The target is a DUF3421 domain-containing protein from Enterobacter hormaechei.

Target sequence: MFIIRAKVNGGIHPGKWVFGNTAWVPWGGREHFCNEFEVYVGALKWVDVKDKHFPPNMVEAGHEANGTKLYVARAKFDNGLFVGKAGSHLSRGCCIGYNGREYELDTFQVLVHD

Starting minibinder: QNNAPPESLDDLVKPLLSIFGIKASSIRKSSLKEIKKKLLKEAEDQGGEGFASFDKAKEIVKKVAKKDQ

Predicted structure:
């Protein structure tokens, strides 16, 4: 899958592009299909996060409609590893999309600058 | 949905080539290096956050790879 970001409800949110299933961004309890999006082509350095203990130097990937910053996350869920969003304003620190729904997670990795 | 997240820029470029039906083995190492440089430059031009438009990323990959076809 690709790491992507797209406009959703006045913000720019990280999400995923899946071969055979296009681009999806988690927001508002569900996955949103994105017709237009950007793909991440930068450095790929991941740092473990648990219980919102965020590291310094996270890649800024977008923002909520009110300007609150969003970061790139990846997390294990069910039997897969999925790309989504991270932020300290998110109740568990991370949101991913899976099977049409948005899920909150407290154990994940965030993308950092190398 | 069984796709893994990328571990390197190669995990991005190879699938982009496959969108055009181009095998990674059919392009030169120098062309792969050029693609990576141009993708990073495009992301830099778009604001330095590491993101490039998907259409532009596809255009870069296609244009450079076409030289080896």
């Amino acid at each position: 899958m690709f790491i992507i970001r797209a406009k959703v409800n006045g913000g720019i949110h990280p999400g995923k592009w899946v071969f055979g299933n296009t681009a999806w961004v988690p927001w508002g309890g569900r996955e949103h299909f994105c017709n237009e999006f950007e793909v991440y082509v930068g450095a790929l350095k991941w740092v473990d996060v648990k219980d919102k203990h965020f590291p310094p130097n996270m890649v800024e990937a977008g923002h909520e409609a009110n300007g609150t910053k969003l970061y790139v996350a990846r997390a294990k869920f069910d039997n897969g590893l999925f790309v989504g969003k991270a932020g300290s304003h998110l109740s568990r620190g991370c949101c991913i999309g899976y099977n049409g729904r948005e899920y909150e997670l407290d154990t994940f990795q965030v993308l950092v600058h190398d | 949905q069984n796709n893994a997240p990328p571990e390197s820029l190669d995990d991005l470029v190879k699938p982009l080539l496959s969108i055009f039906g181009i095998k990674a083995s059919s392009i030169r190492k120098s062309s792969l290096k050029e693609i990576k440089k141009k993708l990073l430059k495009e992301a830099e031009d778009q604001g330095g956050e590491g993101f490039a438009s998907f259409d532009k990323a596809k255009e870069i990959v296609k244009k450079v790879a076409k030289k080896d076809q």

All structures and outcomes here are computed predictions of interface quality, and none has been checked by experiment.

Trial 1 mutates the binder's glutamate 7 to glutamine and proline 15 to alanine. Glu7, in the opening loop, forms a salt bridge with target Arg74, while Pro15, in helix 1, rests on target Phe2. The pair is predicted to stabilize the complex, and this design becomes the incumbent. Gln7 only grazes target Met1, Phe2 and Leu44, and the loop loses some contacts. Helix 1 gains, however: Ala15 reaches target Trp17, Asp11 meets target Phe2, and Leu12 adds target Trp17 and Val39. Removing a helical proline may let the helix settle against this hydrophobic surface, though the mutations' effects cannot be separated.

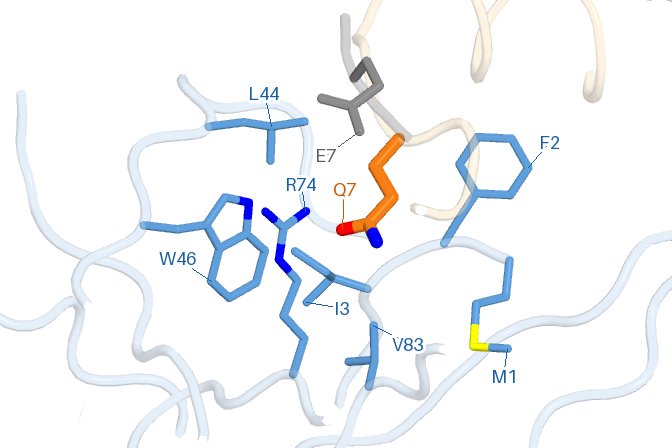
Glutamate 7 to glutamine, with the old binder overlaid on the new pose: the old side chain is gray, the new one orange, and target residues, including Met1, Phe2 and Arg74, blue. Each close-up shows one of several predicted models, with close polar atoms joined by dashes; only those that persist from model to model count as bonds in the text.

Trial 2 changes leucine 39 to valine and leucine 40 to glutamine in helix 2. Leu39 brushes target Val41, and Leu40 packs against it. The design ranks about level with the incumbent, which stays. Binder Val39 now makes the closer contact and Gln40 the marginal one, so the changes may offset each other.

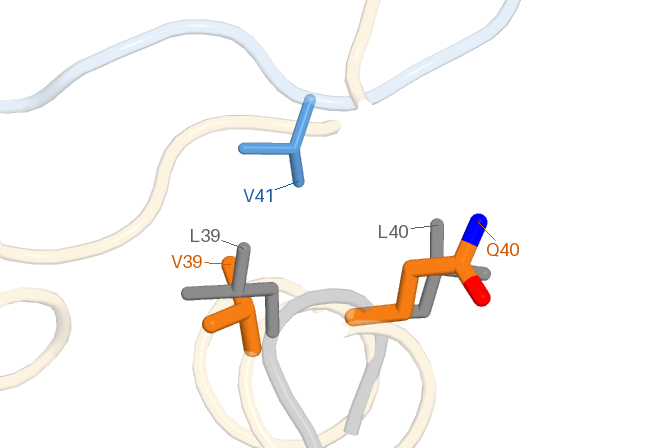
Leucine 39 to valine and leucine 40 to glutamine, beside target Val41.

Trial 3 mutates glycine 50 to tyrosine and phenylalanine 54 to threonine. Gly50, in a loop, shares a backbone hydrogen bond with target Val41. Phe54, in helix 3, lies against target Trp17, Asn21 and Phe37 and bonds to the Phe37 backbone. Computed binding goes down, and neither mutation is kept. Both backbone bonds survive, Tyr50 adds target Tyr40, Gly42 and His113, and Thr54 gains a hydrogen bond to target Phe37 while losing Asn21. Binder Ala15 leaves target Trp17. The added contacts may not make up for the missing ring at position 54.

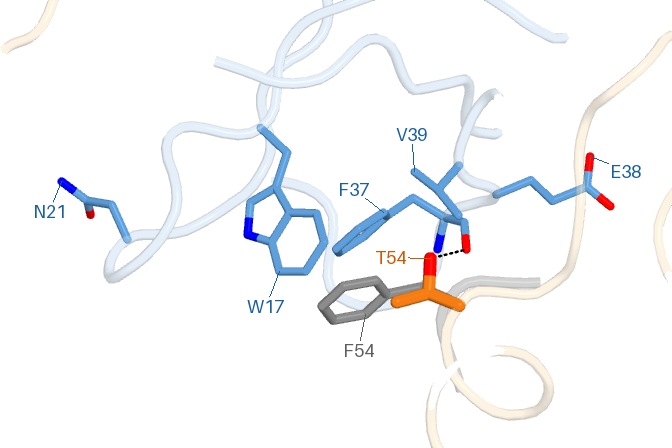
Phenylalanine 54 to threonine, with target Trp17, Asn21 and Phe37.

In trial 4, helix 1 takes aspartate 11 to glutamate and leucine 12 to valine. Both old residues contact target Phe2, and Leu12 also reaches target Trp17 and Val39. Computed binding holds about steady, so the incumbent remains. Both new side chains keep Phe2. Val12 loses its other partners, but binder Leu16 picks up target Trp17 and binder Lys58 hydrogen-bonds to target Asn21, which may compensate.

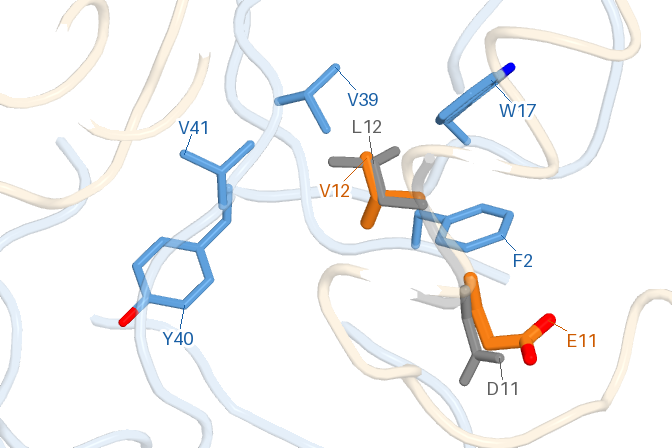
Leucine 12 to valine and aspartate 11 to glutamate, near target Phe2, Trp17 and Val39.

Trial 5 mutates proline 5 to glycine and serine 18 to lysine. Pro5, in the opening loop, skims target Met1 and Leu81, and Ser18, in helix 1, sits against target Phe19. This design scores above the incumbent and replaces it. Gly5 forms a backbone hydrogen bond with target Leu81, Lys18 stays on target Phe19, and binder Leu39 closes on target Val41. Glycine plausibly helps because it has the flexibility and amide hydrogen that proline lacks, although lysine may contribute too.

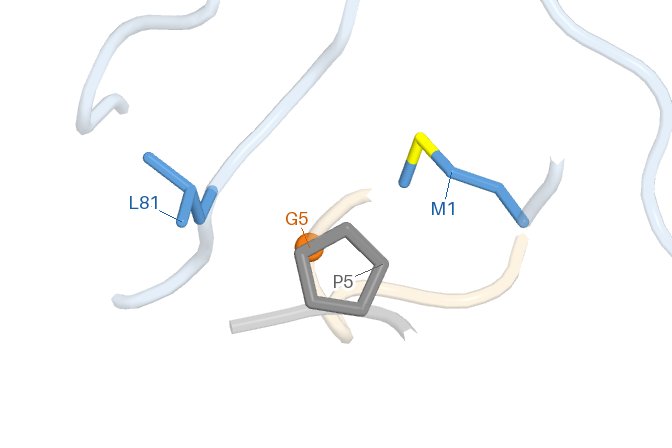
Proline 5 to glycine, with target Met1 and Leu81.

Trial 6 combines glutamine 7 to phenylalanine with phenylalanine 54 to valine. In the incumbent, Gln7 hydrogen-bonds to the backbone of target Met1 through both its backbone and its side chain, and lies on target Phe2. Phe54 contacts target Trp17 and Phe37. The variant ranks worse and is dropped. Both replacements keep those packing partners, but the side-chain bond to Met1 disappears, as does the bond from binder Gly5 to target Leu81. Binder Leu12 and Ala15 also leave target Trp17. Either mutation could be responsible.

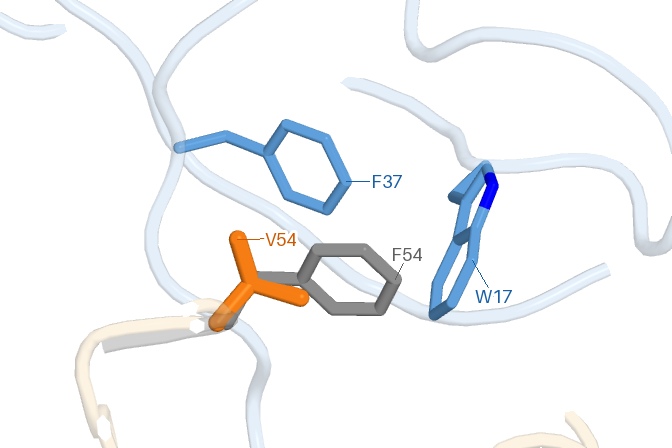
Phenylalanine 54 to valine, against target Trp17 and Phe37.

Trial 7 changes glycine 5 to tyrosine and glutamine 7 to tryptophan, the loop residues bonded to target Leu81 and Met1, respectively. These mutations are predicted to destabilize the complex and are discarded. Tyr5 loses the Leu81 bond and makes only glancing contact. Trp7 packs against target Met1 and Phe2 and keeps its backbone bond, but lacks glutamine's side-chain bond. Aromatic bulk seems a poor substitute for this loop's hydrogen bonds.

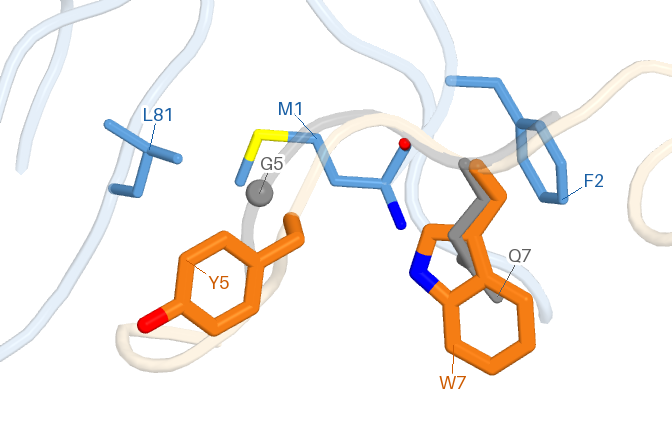
Glutamine 7 to tryptophan and glycine 5 to tyrosine, near target Met1, Phe2 and Leu81.

Trial 8 pairs glycine 5 to valine with phenylalanine 54 to valine. Gly5 bonds to target Leu81, and Phe54 rests on target Trp17 and Phe37. The result scores below the incumbent, which is retained. Val5 has no lasting target contact, while Val54 keeps the same partners. Target Trp17 trades binder Ala15 for Leu16, and binder Leu39 leaves target Val41. The lost loop bond and the smaller side chain at 54 are both plausible costs.

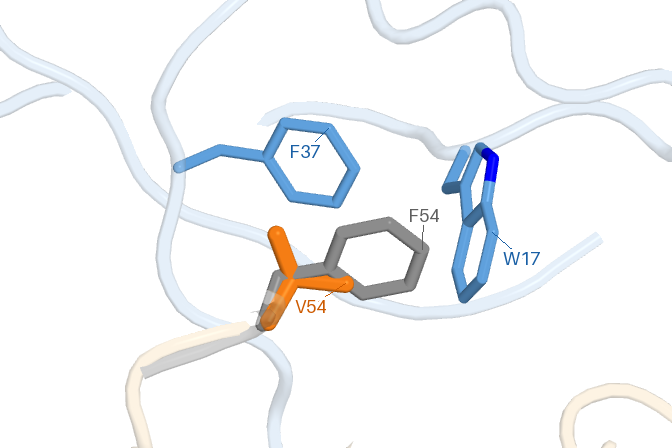
Phenylalanine 54 to valine, beside target Trp17 and Phe37.

Trial 9 mutates glutamine 7 to glutamate and alanine 52 to valine. Gln7 engages target Met1 and Phe2, while Ala52, in the binder's strand, pairs with the backbone of target Val39. The ranking hardly moves, and the incumbent stands. Glu7 reproduces glutamine's contacts, and Val52 keeps the strand pairing and adds target Val41. This tolerance of glutamate hints that the gain in trial 1 owes more to Ala15, though the surrounding sequence now differs.

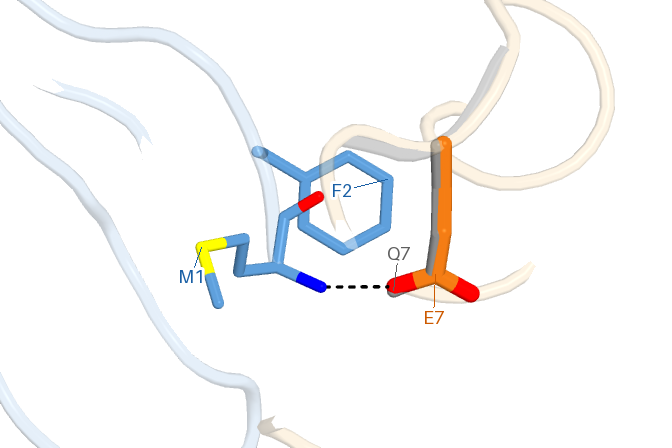
Glutamine 7 to glutamate, with target Met1 and Phe2.

Trial 10 changes leucine 40 to lysine and alanine 52 to isoleucine. Leu40 leans on target Val41, and Ala52 bonds to the backbone of target Val39. Predicted stability is essentially unchanged, and neither mutation carries forward. Lys40 scarcely reaches target Val41, but Ile52 packs against it with the backbone bond intact, perhaps replacing the lost hydrophobic cover.

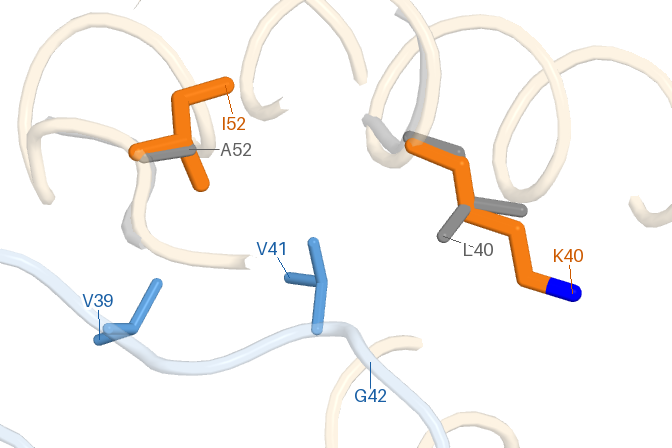
Alanine 52 to isoleucine and leucine 40 to lysine, near target Val39, Val41 and Gly42.

Trial 11 mutates asparagine 3 to histidine and leucine 12 to phenylalanine. Asn3, in the opening loop, touches target Gly80, and Leu12 spans target Phe2, Trp17 and Val39. The design scores on a par with the incumbent and is not adopted. Both positions keep their partners, and Phe12 extends to target Val41 as binder Leu39 withdraws from it. There appears to be room for a larger hydrophobic residue at 12, without clear benefit.

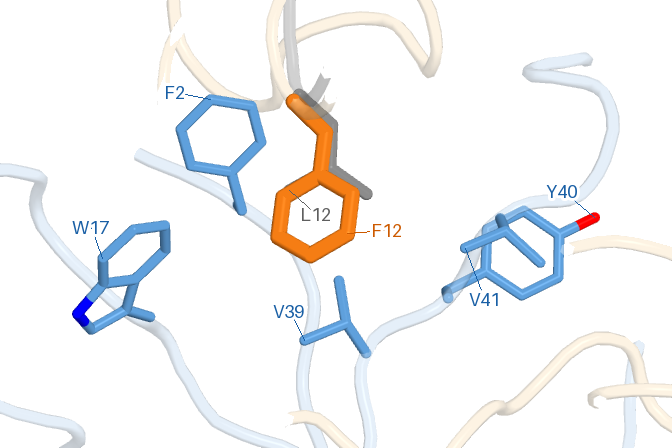
Leucine 12 to phenylalanine, among target Phe2, Trp17, Val39 and Val41.

Trial 12 changes lysine 18 to arginine and alanine 57 to glycine. Lys18 lies on target Phe19, and Ala57, in helix 3, just brushes target Val39. Computed binding is much the same, leaving the incumbent in place. Arg18 keeps the Phe19 contact, consistent with a conservative swap, while Gly57 makes no stable contact. Binder Leu12 and Leu39 lose some packing at no evident cost.

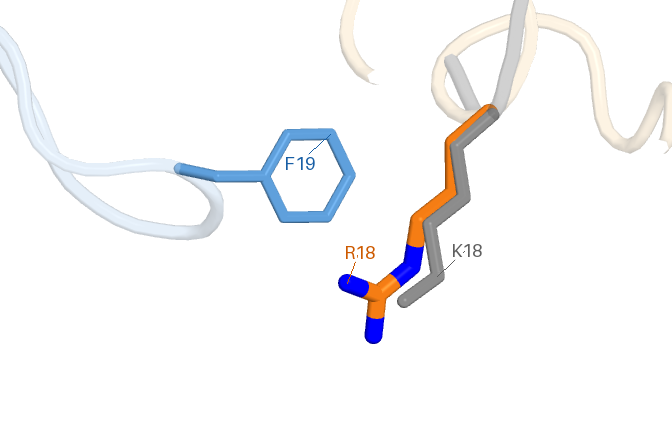
Lysine 18 to arginine, beside target Phe19.

Trial 13 mutates alanine 4 to tyrosine and phenylalanine 54 to leucine. Ala4, in the opening loop, grazes target Leu81, and Phe54 contacts target Trp17 and Phe37. Computed binding goes down, so the incumbent stays. The new residues keep the same partners, yet binder Leu12, Ala15 and Ile19 all lose target Trp17, with Ile19 meeting target Phe19 instead. The ring at 54 may help organize the packing around Trp17 in a way that leucine does not, though an effect of Tyr4 cannot be excluded.

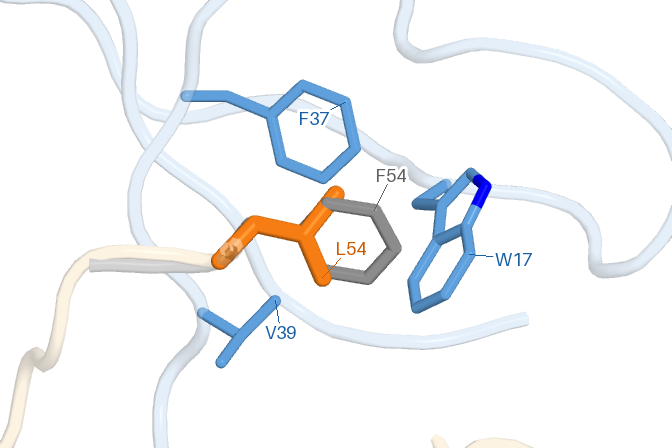
Phenylalanine 54 to leucine, with target Trp17, Phe37 and Val39.

Trial 14 combines leucine 12 to asparagine with glutamate 49 to isoleucine. Leu12 covers target Phe2, Trp17 and Val39. Glu49, in a loop, lies against target Glu60 and hydrogen-bonds to its backbone despite their like charges. The design ranks far worse and is rejected. The pose shifts, placing Asn12 against target Val41 with a hydrogen bond to the Gly42 backbone, while Ile49 makes only faint contacts. Binder Gly5 loses its bond to target Leu81, and binder Pro6 leaves target Ile3 and Arg74. A polar amide probably suits the hydrophobic patch poorly, and losing the Glu60 bond may add to the cost.

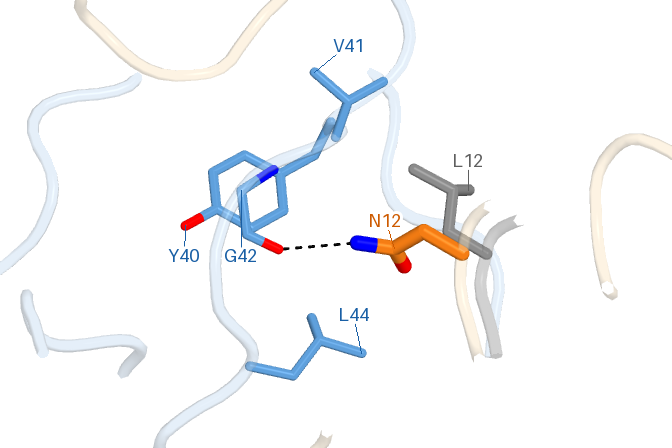
Leucine 12 to asparagine, with the old binder overlaid on the new pose, near target Val41, Gly42 and Leu44.

Trial 15 changes leucine 12 to alanine and glutamate 49 to glutamine, again starting from Leu12 on the hydrophobic patch and Glu49 beside target Glu60. It scores below the incumbent and is set aside. Ala12 retains only target Phe2. Gln49 keeps the Glu60 contacts, removes the charge repulsion and adds a hydrogen bond to target His113. Since those changes look favorable, the shortened side chain at 12 is the likelier cause.

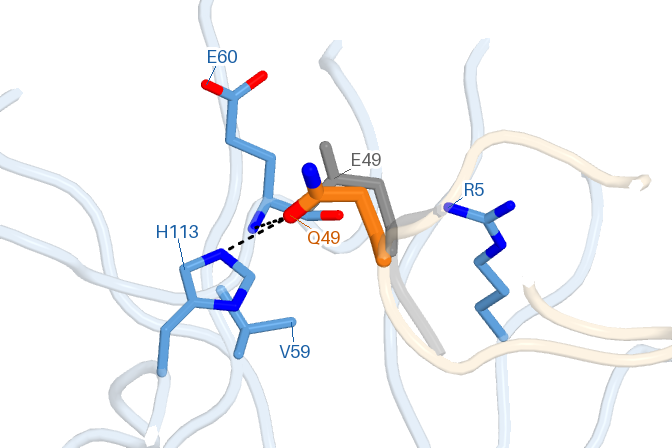
Glutamate 49 to glutamine, with target Arg5, Val59, Glu60 and His113.

Trial 16 mutates glutamine 7 to tryptophan and leucine 12 to serine. Gln7 holds target Met1 and Phe2, and Leu12 meets target Phe2, Trp17 and Val39. The pair is predicted to destabilize the complex severely and is not kept. Trp7 lies against target Met1, Phe2 and Leu44 without the hydrogen bonds, and Ser12 keeps only Phe2. Binder Gly5 again loses its bond to target Leu81, and Pro6 slips off target Ile3 and Arg74. Weakening the loop and helix anchors together may explain the size of the drop.

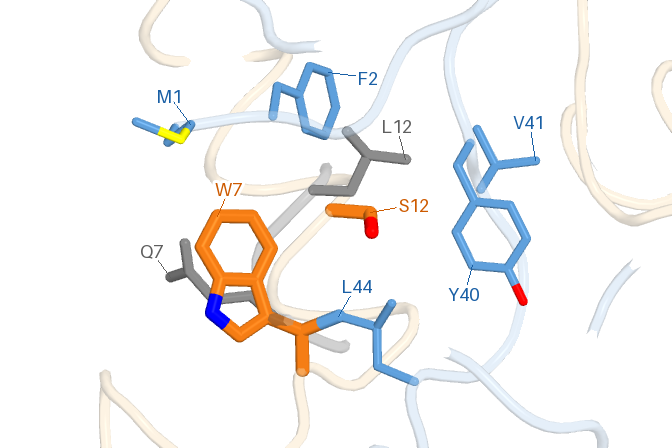
Glutamine 7 to tryptophan and leucine 12 to serine, with the old binder overlaid on the new pose, near target Met1, Phe2 and Leu44.

Trial 17 changes alanine 43 to aspartate and glutamate 49 to lysine. Ala43, in helix 2, lightly touches target Val41, and Glu49 bonds to target Glu60. The variant ranks alongside the incumbent, which remains. Asp43 packs against target Val41 as binder Leu39 loses it, and Lys49 only skims target Arg5, Val59 and Glu60. Reversing the charge yields no salt bridge, and the hydrogen bond at 49 appears dispensable.

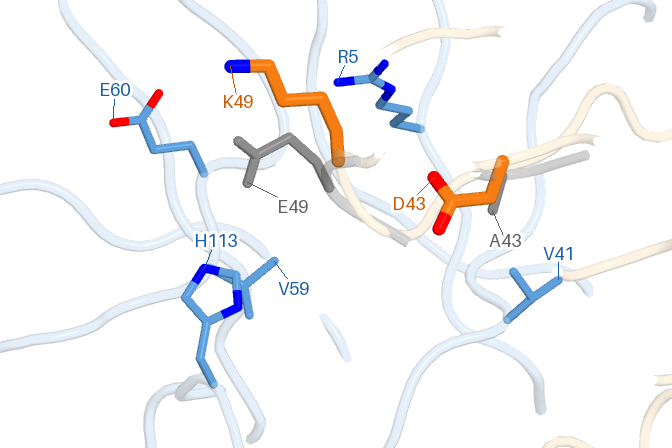
Glutamate 49 to lysine and alanine 43 to aspartate, near target Arg5, Val41 and Glu60.

The best design overall is the one from trial 5, which ranks far better than the start. It carries proline 5 to glycine, glutamate 7 to glutamine, proline 15 to alanine and serine 18 to lysine.

Final sequence: QNNAGPQSLDDLVKALLKIFGIKASSIRKSSLKEIKKKLLKEAEDQGGEGFASFDKAKEIVKKVAKKDQ

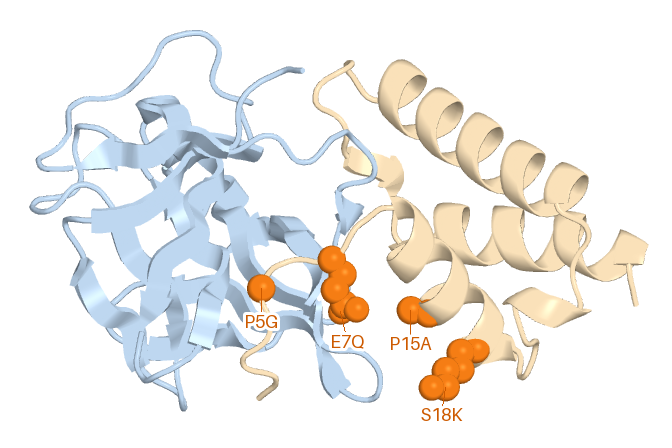
The whole final complex, with the target pale blue, the binder pale orange and the side chains that differ from the start as orange spheres.

The predictions favor a binder that covers the target's hydrophobic Phe2, Trp17, Phe37 and Val39 while hydrogen-bonding to its exposed backbone. Because the mutations come in pairs, preferences at single positions are inferences. Binder position 12 appears to need a hydrophobic side chain larger than alanine: leucine, valine and phenylalanine all serve, whereas the design with alanine ranks worse and those with asparagine or serine far worse. Position 54 favors phenylalanine, since every design with threonine, valine or leucine there scores lower. Alanine is preferred to proline at 15.

In the binder's opening loop, the predictions favor glycine at 5 for the bond to target Leu81, and glutamine or glutamate at 7 for the bonds to target Met1. Binder Pro6 and Phe51 are never mutated, but their broad packing argues for keeping them: Pro6 sits among target Ile3, Trp46, Arg74, Leu81 and Val83, and Phe51 among target Ile3, Ile4, Arg5, Glu38, Tyr40 and Ala61. Binder positions 50 and 52 supply backbone bonds to target Val41 and Val39, and 52 accepts alanine, valine or isoleucine. Binder positions 39, 40, 43 and 49 look more forgiving. The changes to avoid, on these predictions, are a very small or polar residue at 12, loss of the ring at 54, bulk at 5 and aromatic side chains at 7.